Researcher: How does a nanobody grip a site where exposed methionine, leucine and valine lie among charged glutamates and arginines? The target is a tautomerase cis-CaaD-like domain-containing protein from Aspergillaceae.

Its sequence is: MSYPVYTTEEIGERNHIAIYIETVPDAAPQAIRGRLYHVVGTILMGMTYAPRDTPDPETIPGHVPGSKKKIATIAKDDLIRFEQECCEVVPPPTAQVTISGKRLDPSKPLYRCGGWIEDVKKMAFEKGIFKDEK

The starting nanobody is: EVQLVESGGGVVQPGRSLRLSCAASGFTIRQYDISWVRQAPGKGLEWIGDIFYGGITVYNPSLKSLVTISRDDSTNTLYLQMNSLRAEDTAIYYCAKHDGWFGEEIDLWGKGTLVTVSS

Computed backbone of the complex, before any changes:
């Protein structure tokens, strides 16, 4: 049994990016249909890994139309590996700016939810947890 | 005239509970990620937790068993319930609006409400 893996976006000044794995594709879109993987918070105070069960992201207010894109498949037995070996291994973004917006380390680019998602995706593909879509 | 106003602070005895309120005006609170944040005397900001669309909450793991965030959409008000208060919970408590549904930047702070836990 394999499930589709997507990236999705929610509207903001910088669109918020998450990984969505659709584990209950036959459920109604407004019912719990899969699991969302992302970090939430700020670069002022740091961000927190906050996975949750979710309806189809396309049904949630604030979803960026057209942003739900399939990137892989995952075997049912690899769901725990994805969480334990990828999501829980990649550190969430830390505090990086002062309250006035000044960078704590000017030599480094800011690391936000998009960067965390890219790192998690890369690790999942490298470990063979995410399989190329076909 | 977009604002957040915290209330409910004051002096409380250790072991007691307290509920803080955060009233929003000029925007619809359910459309944004809203945080509770505190700052103890002489310390930096400490994130307490967030509330999102549908009432979903995420908490600082170190505070998760002590606090509950809730929202009343009909009054456009956010709440922070704090239980088993200790002296180290003495702080100014703020609510803060993010710049979107899962916005990574705060674009509005409340004025704060002081909680003092003292025997």
């Amino acid at each position: 049994m394999s499930y589709p893996v997507y990236t999705t976006e929610e509207i903001g000044e910088r669109n918020h990016i998450a990984i969505y794995i659709e584990t209950v594709p036959d459920a109604a879109p407004q019912a719990i249909r899969g699991r969302l993987y992302h970090v939430v918070g700020t670069i002022l105070m740091g961000m927190t890994y906050a996975p949750r069960d979710t309806p189809d992201p396309e049904t949630i207010p604030g979803h960026v139309p057209g942003s739900k894109k399939k990137i892989a498949t995952i075997a049912k037995d690899d769901l725990i590996r994805f969480e334990q070996e990828c999501c829980e291994v990649v550190p969430p973004p830390t505090a990086q700016v002062t309250i006035s917006g000044k960078r704590l380390d000017p030599s480094k680019p800011l690391y936000r939810c998009g960067g965390w998602i890219e790192d998690v995706k890369k690790m999942a593909f490298e470990k063979g947890i995410f399989k190329d879509e076909k | 005239e977009v604002q957040l106003v915290e209330s409910g602070g004051g002096v409380v005895q250790p072991g007691r509970s307290l509920r803080l309120s955060c009233a929003a005006s000029g925007f619809t609170i359910r459309q944004y990620d809203i945080s509770w944040v505190r700052q103890a005397p002489g310390k930096g900001l400490e994130w307490i937790g967030d509330i999102f669309y549908g009432g979903i909450t995420v908490y600082n793991p170190s505070l998760k068993s002590l606090v509950t965030i809730s929202r009343d959409d009909s009054t456009n008000t956010l709440y922070l319930q704090m239980n088993s208060l200790r002296a180290e919970d003495t702080a100014i408590y703020y609510c803060a609006k993010h710049d979107g549904w899962f916005g990574e930047e705060i674009d509005l702070w409340g004025k704060g409400t002081l909680v003092t836990v003292s025997s």

Modeller: It has to cover greasy side chains without stranding nearby charges away from water. All structures and binding effects here are computed, not measured. Numbering is sequential along each chain, with no antibody scheme. Each design is compared with the current lead, initially the starting nanobody, and its mutations carry forward only if it takes over.

Researcher: What do F52M in CDR2 and D99F in CDR3 do?

Modeller: Computed binding goes down sharply. In the lead, F52 rests on target V40 and D99 against target E13. The variant has no reliable placement, so its contacts cannot show which mutation is responsible.

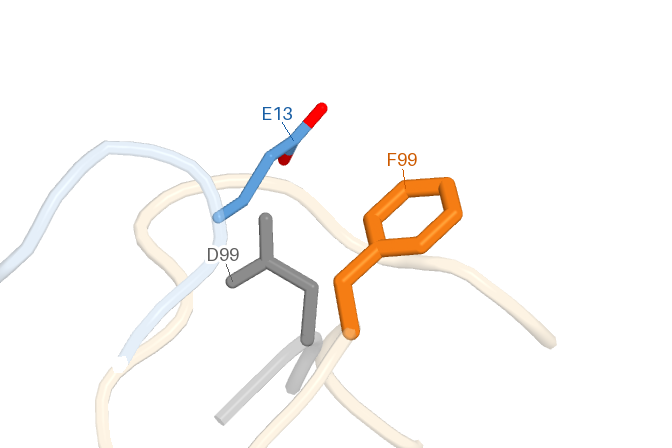
D99F beside target E13, with the old side chain gray, the new one orange and target residues blue. These views use one predicted model apiece and draw its polar contacts as dashes; the text goes by what most predictions agree on, which may be fewer bonds.

Researcher: And G100E with E104M, both in CDR3?

Modeller: Predicted affinity falls steeply, and the binding position becomes uncertain. G100 has no steady partner, but E104 lies against target M47, forms a salt bridge with target R112 and hydrogen-bonds to the backbone of target C113. Methionine cannot replace that carboxylate, which may explain part of the loss.

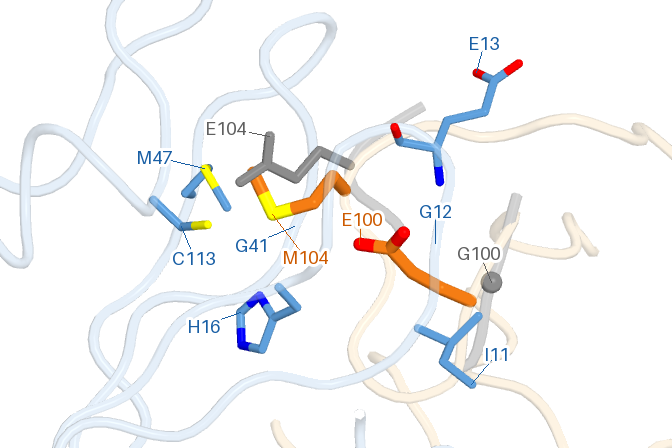
E104M and G100E near target E13, H16, M47 and C113.

Researcher: What about Y53L in CDR2 with H98L in CDR3?

Modeller: This is a poorer predicted binder. Y53 packs against target P61, which leucine only grazes, while position 98 shifts from target G41 to T42, and binder I106 loses that threonine. New salt bridges from D99 and E104 to target R14 apparently do not compensate.

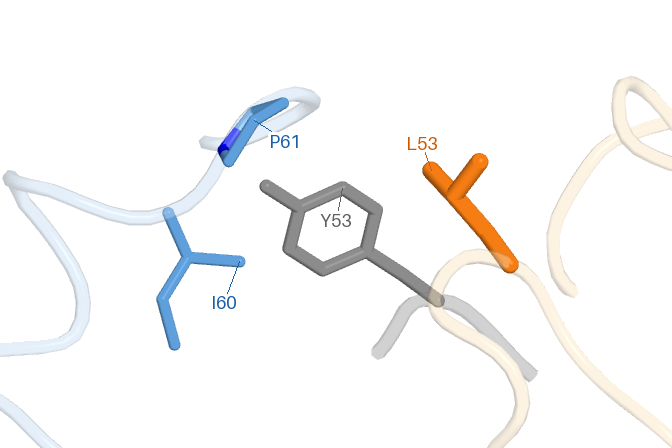
Y53L beside target I60 and P61.

Researcher: How do F52Y and V58H fare in CDR2?

Modeller: They are predicted to impair binding. Y52 leaves target V40 and only brushes target E10, H38 and R52. H58 keeps valine's contacts with target V40 and A50 but loses T48. Framework residues gain contacts, but binder F102 also leaves target V40, suggesting disturbed packing there.

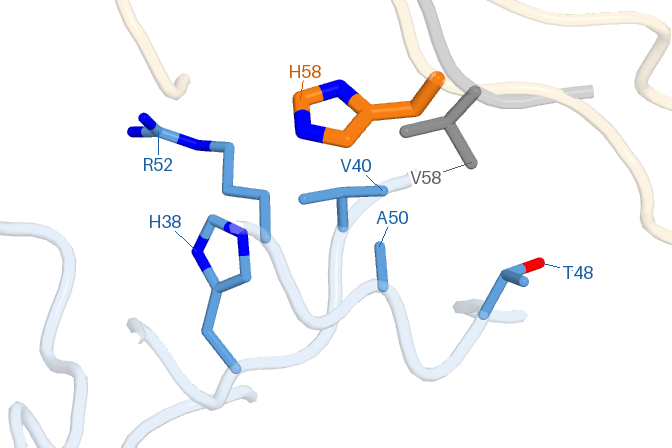
V58H among target V40, T48 and A50.

Researcher: Take V58F in CDR2 and D99H in CDR3.

Modeller: The pair is predicted to destabilize the complex severely, leaving no dependable pose. Rings may fit poorly where V58 meets target V40, T48 and A50, or where D99 meets target E13.

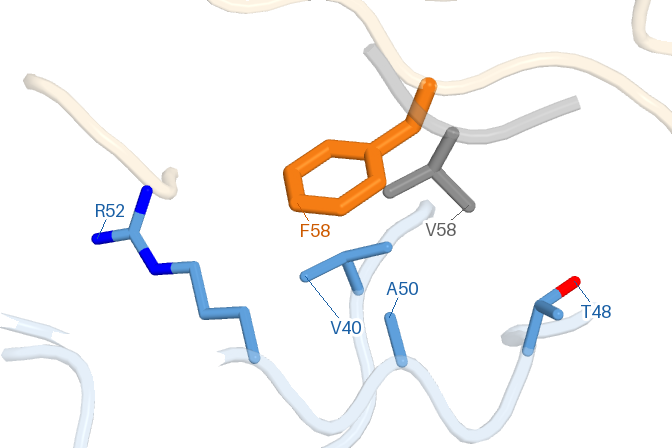
V58F near target V40, T48, A50 and R52.

Researcher: What happens with W101L and E105D in CDR3?

Modeller: Computed binding goes up, and this becomes the current lead. Position 101 skims target I11 and P61 either way, with leucine also brushing G62. The shorter D105 keeps the salt bridge to target R112 and adds one to target R14. That charge pairing could help, though neither mutation is tested alone.

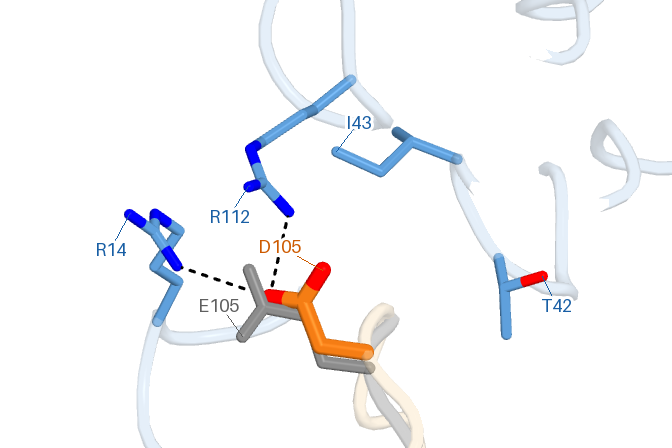
E105D near target R14, I43 and R112.

Researcher: And G103N with I106L, also in CDR3?

Modeller: That design is a far poorer predicted binder, with no trustworthy placement. In the lead, G103 lightly touches target G41 and I106 sits against target T42. The loop may need glycine's flexibility, isoleucine's shape, or both.

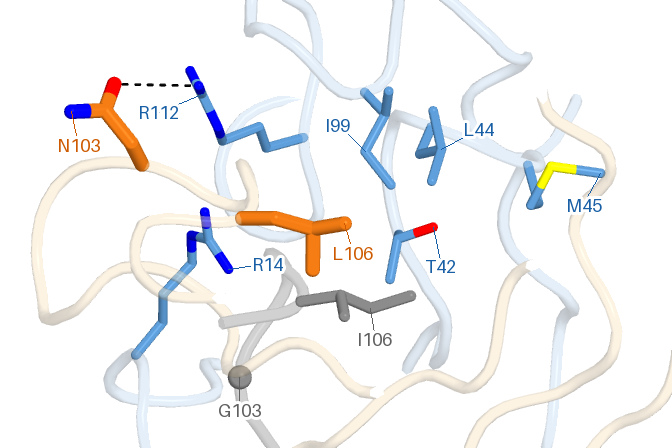
I106L and G103N near target R14, T42, L44 and R112.

Researcher: How about V58N in CDR2 with G103D in CDR3?

Modeller: Predicted affinity falls a long way, again without a credible pose. Asparagine puts a polar amide where valine meets target V40, T48 and A50. Both designs replacing G103 fare badly, hinting at little room near target G41, although each carries another mutation.

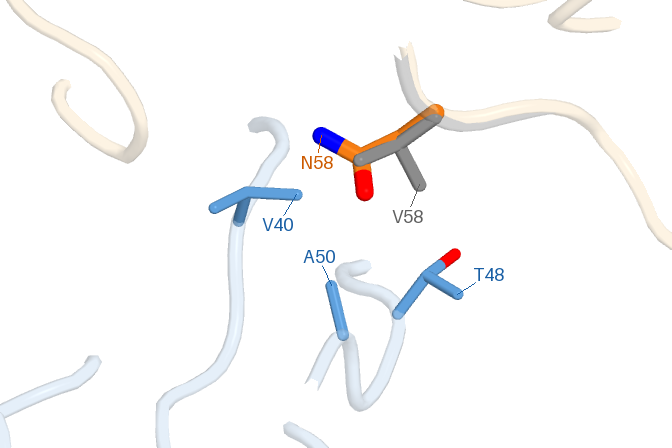
V58N laid onto the earlier design's pose, beside target V40, T48 and A50.

Researcher: What comes of H98S and F102M in CDR3?

Modeller: They are predicted to impair binding greatly. Serine loses histidine's contact with target G41. F102 spans target E10, H16, H38 and V40, whereas methionine reaches only H16 and V40. A broad ring probably fills that space better than a thin chain.

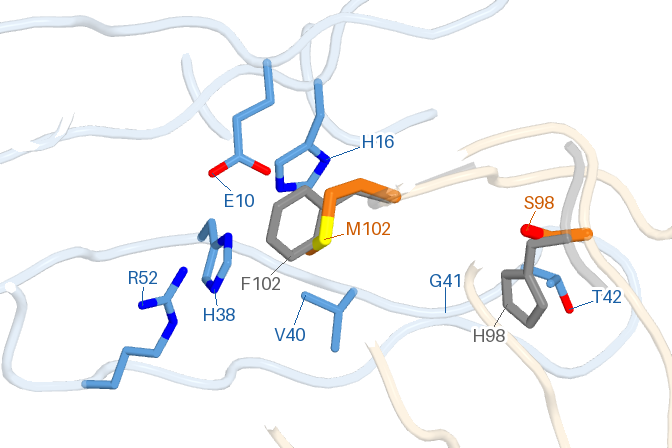
F102M and H98S near target E10, H16, H38, V40 and G41.

Researcher: Consider I56Q in CDR2 and D105Y in CDR3.

Modeller: Computed binding goes down. Glutamine lies against target R52 as isoleucine does, but Y105 gives up the salt bridges to target R14 and R112 and finds no steady partner. Binder E104 also loses a backbone hydrogen bond to target I43. These losses seem to outweigh new hydrogen bonds to target E13 and H16.

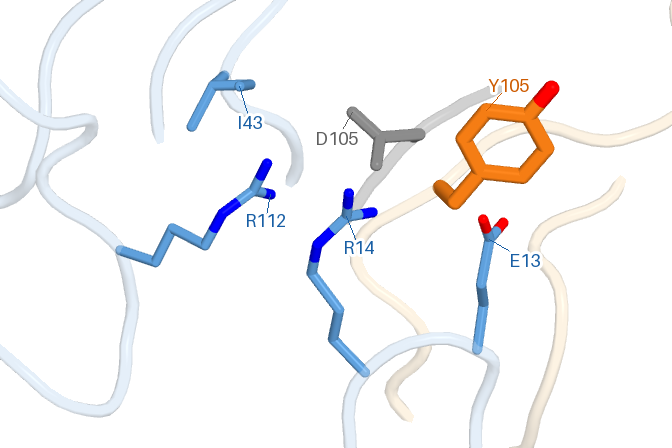
D105Y near target R14, I43 and R112.

Researcher: And I56Y in CDR2 with E104Y in CDR3?

Modeller: Predicted affinity falls sharply, and no convincing pose emerges. I56 normally meets target R52, while E104 ties together target I43, M47, R112 and C113. As with E104M, losing the acid is a plausible cause, but either tyrosine could also crowd its neighbours.

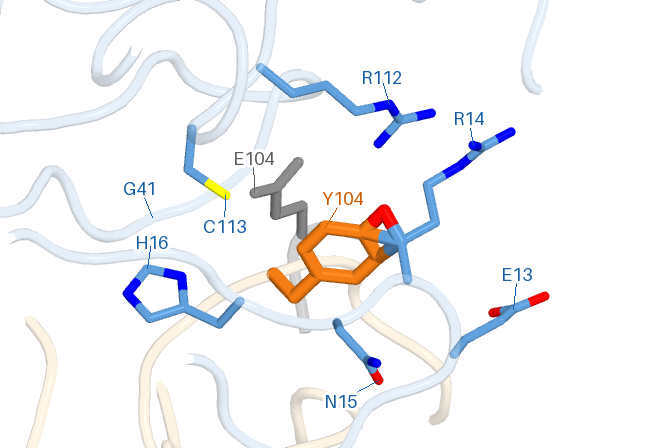
E104Y near target R14, H16, R112 and C113.

Researcher: What about Y53F in CDR2 with I106L in CDR3?

Modeller: This is a much poorer predicted binder. In the current lead, Y53 hydrogen-bonds to target R52 and touches target I60 and P61. Phenylalanine, lacking the hydroxyl, keeps only the proline contact. L106 still meets target T42, but I106L also appears in an earlier steep decline, so it may share the blame.

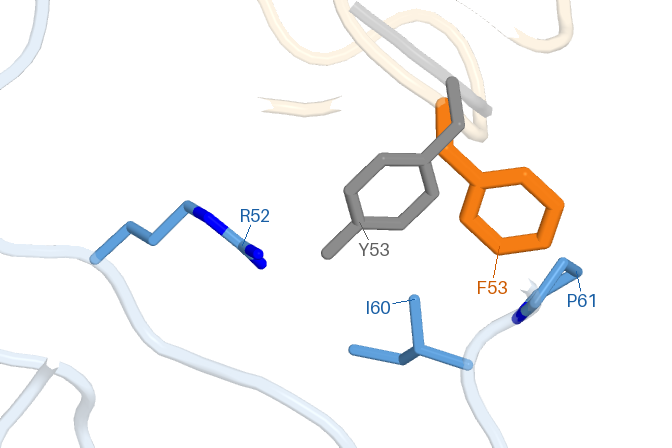
Y53F beside target R52, I60 and P61.

Researcher: How do I34M in CDR1 and F102Y in CDR3 fare?

Modeller: They are predicted to stabilize the complex, making this the current lead. Position 34 has no steady target contact before or after. Y102 preserves the ring's packing against target E10, H16, H38 and V40 and adds a hydrogen bond to target R52. A ring with a polar tip appears to suit this partly charged patch.

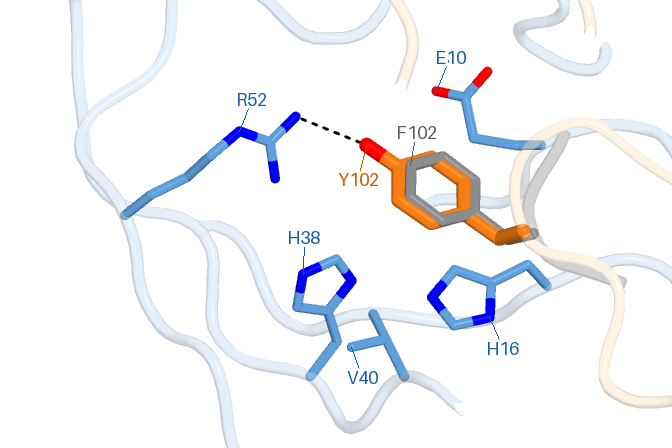
F102Y among target E10, H16, H38, V40 and R52.

Researcher: Take Y53F in CDR2 with D99T in CDR3.

Modeller: Predicted affinity falls. Either ring at 53 touches target P61, and T99 hydrogen-bonds to target E13, where aspartate simply packs. However, binder D105 now sits near that same glutamate, while W47 loses target T48 and V58 loses target V40 and A50. Charge repulsion and looser packing may both contribute.

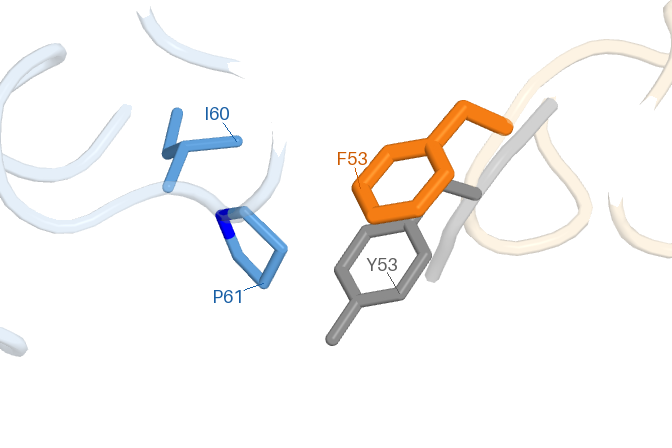
Y53F beside target I60 and P61.

Researcher: And I56Q in CDR2 with Y102L in CDR3?

Modeller: Computed binding goes down markedly. Q56 only skims target A50, P51 and R52, instead of resting on the arginine. Of tyrosine's partners, L102 retains just target H16, and the hydrogen bond is gone. Together with F102M, this suggests that hydrophobicity cannot substitute for the ring.

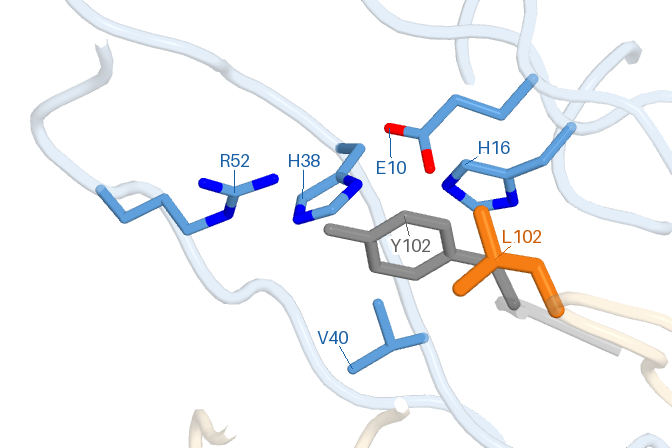
Y102L among target E10, H16, H38, V40 and R52.

Researcher: What do D105L and I106K do in CDR3?

Modeller: They are predicted to destabilize the complex heavily, leaving its geometry unresolved. Leucine removes the acid paired with target R112, and lysine replaces the nonpolar contact with target T42. Both make the loop less negative, which probably suits the nearby target arginines poorly.

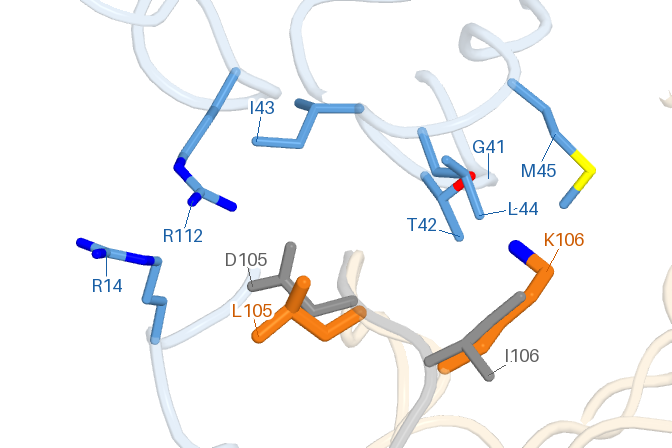
D105L and I106K laid onto the earlier design's pose, near target R14, T42 and R112.

Researcher: What about D33A in CDR1 with V58E in CDR2?

Modeller: Predicted affinity rises, and this design becomes the current lead. Alanine drops aspartate's faint contact with target G41, E58 keeps target A50 but not V40 or T48, and binder H98 moves from target G41 to T42. These contacts do not explain the gain.

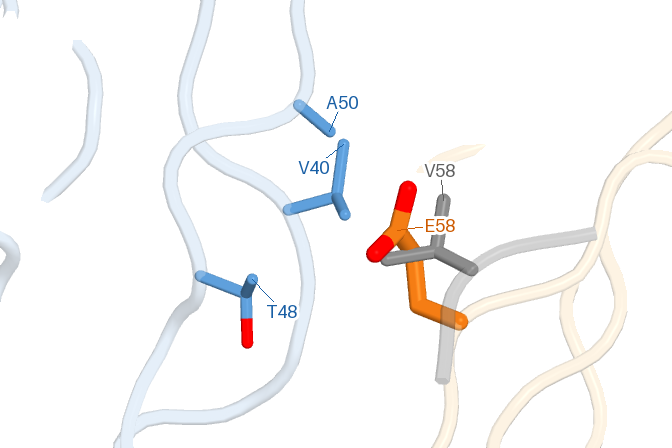
V58E beside target V40, T48 and A50.

Researcher: And F52Y in CDR2 with D105E in CDR3?

Modeller: Computed binding is about unchanged, so the current lead stays. Y52 keeps target V40 and adds a hydrogen bond to the backbone of target G41. E105 keeps the salt bridge to target R112 and also touches target I43. Extra contacts need not raise predicted affinity.

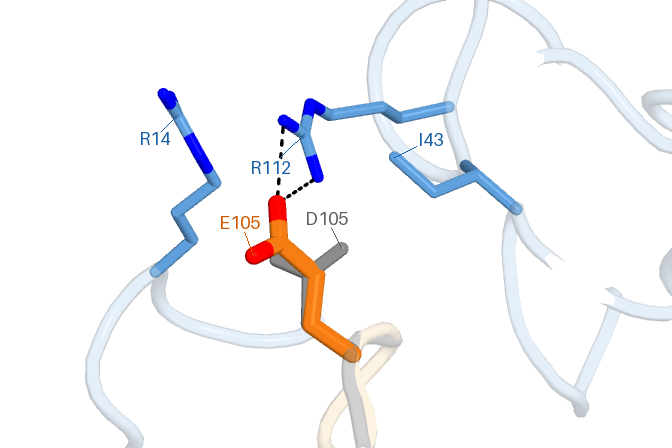
D105E near target R14, I43 and R112.

Researcher: Which design ranks highest overall?

Modeller: The one carrying D33A, I34M, V58E, W101L, F102Y and E105D. It is a far better predicted binder than the start, with a confidently modelled interface.

Its sequence is: EVQLVESGGGVVQPGRSLRLSCAASGFTIRQYAMSWVRQAPGKGLEWIGDIFYGGITEYNPSLKSLVTISRDDSTNTLYLQMNSLRAEDTAIYYCAKHDGLYGEDIDLWGKGTLVTVSS

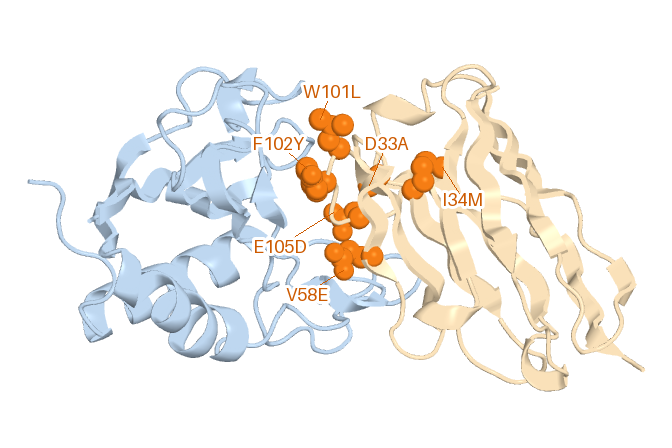
The final complex, with the target pale blue, the binder pale orange and side chains that differ from the start as orange spheres.

Researcher: So what does this target want from a binder?

Modeller: The predictions favor an aromatic, acidic CDR3. That means a ring at 102 against target H16, H38 and V40, preferably tyrosine reaching target R52; glutamate at 104 for target R112 and C113; and either acid at 105 for the same R112. They also favor retaining G103, D99 beside target E13, and H98 and I106 against target T42.

In CDR2, the favored arrangement has a ring at 52 on target V40, Y53 on target P61 and I56 along target R52, while 58 accepts glutamate alongside D33A. Hydrophobic framework residues, never varied here, cover the greasy patch: L45 and W47 on target M45, and W109 on target L44 and I99.

Because mutations come in pairs, each preference is an inference. With that caution, the predictions argue against removing the ring at 102, neutralizing 104 or 105, replacing G103 or Y53, and putting rings at 58.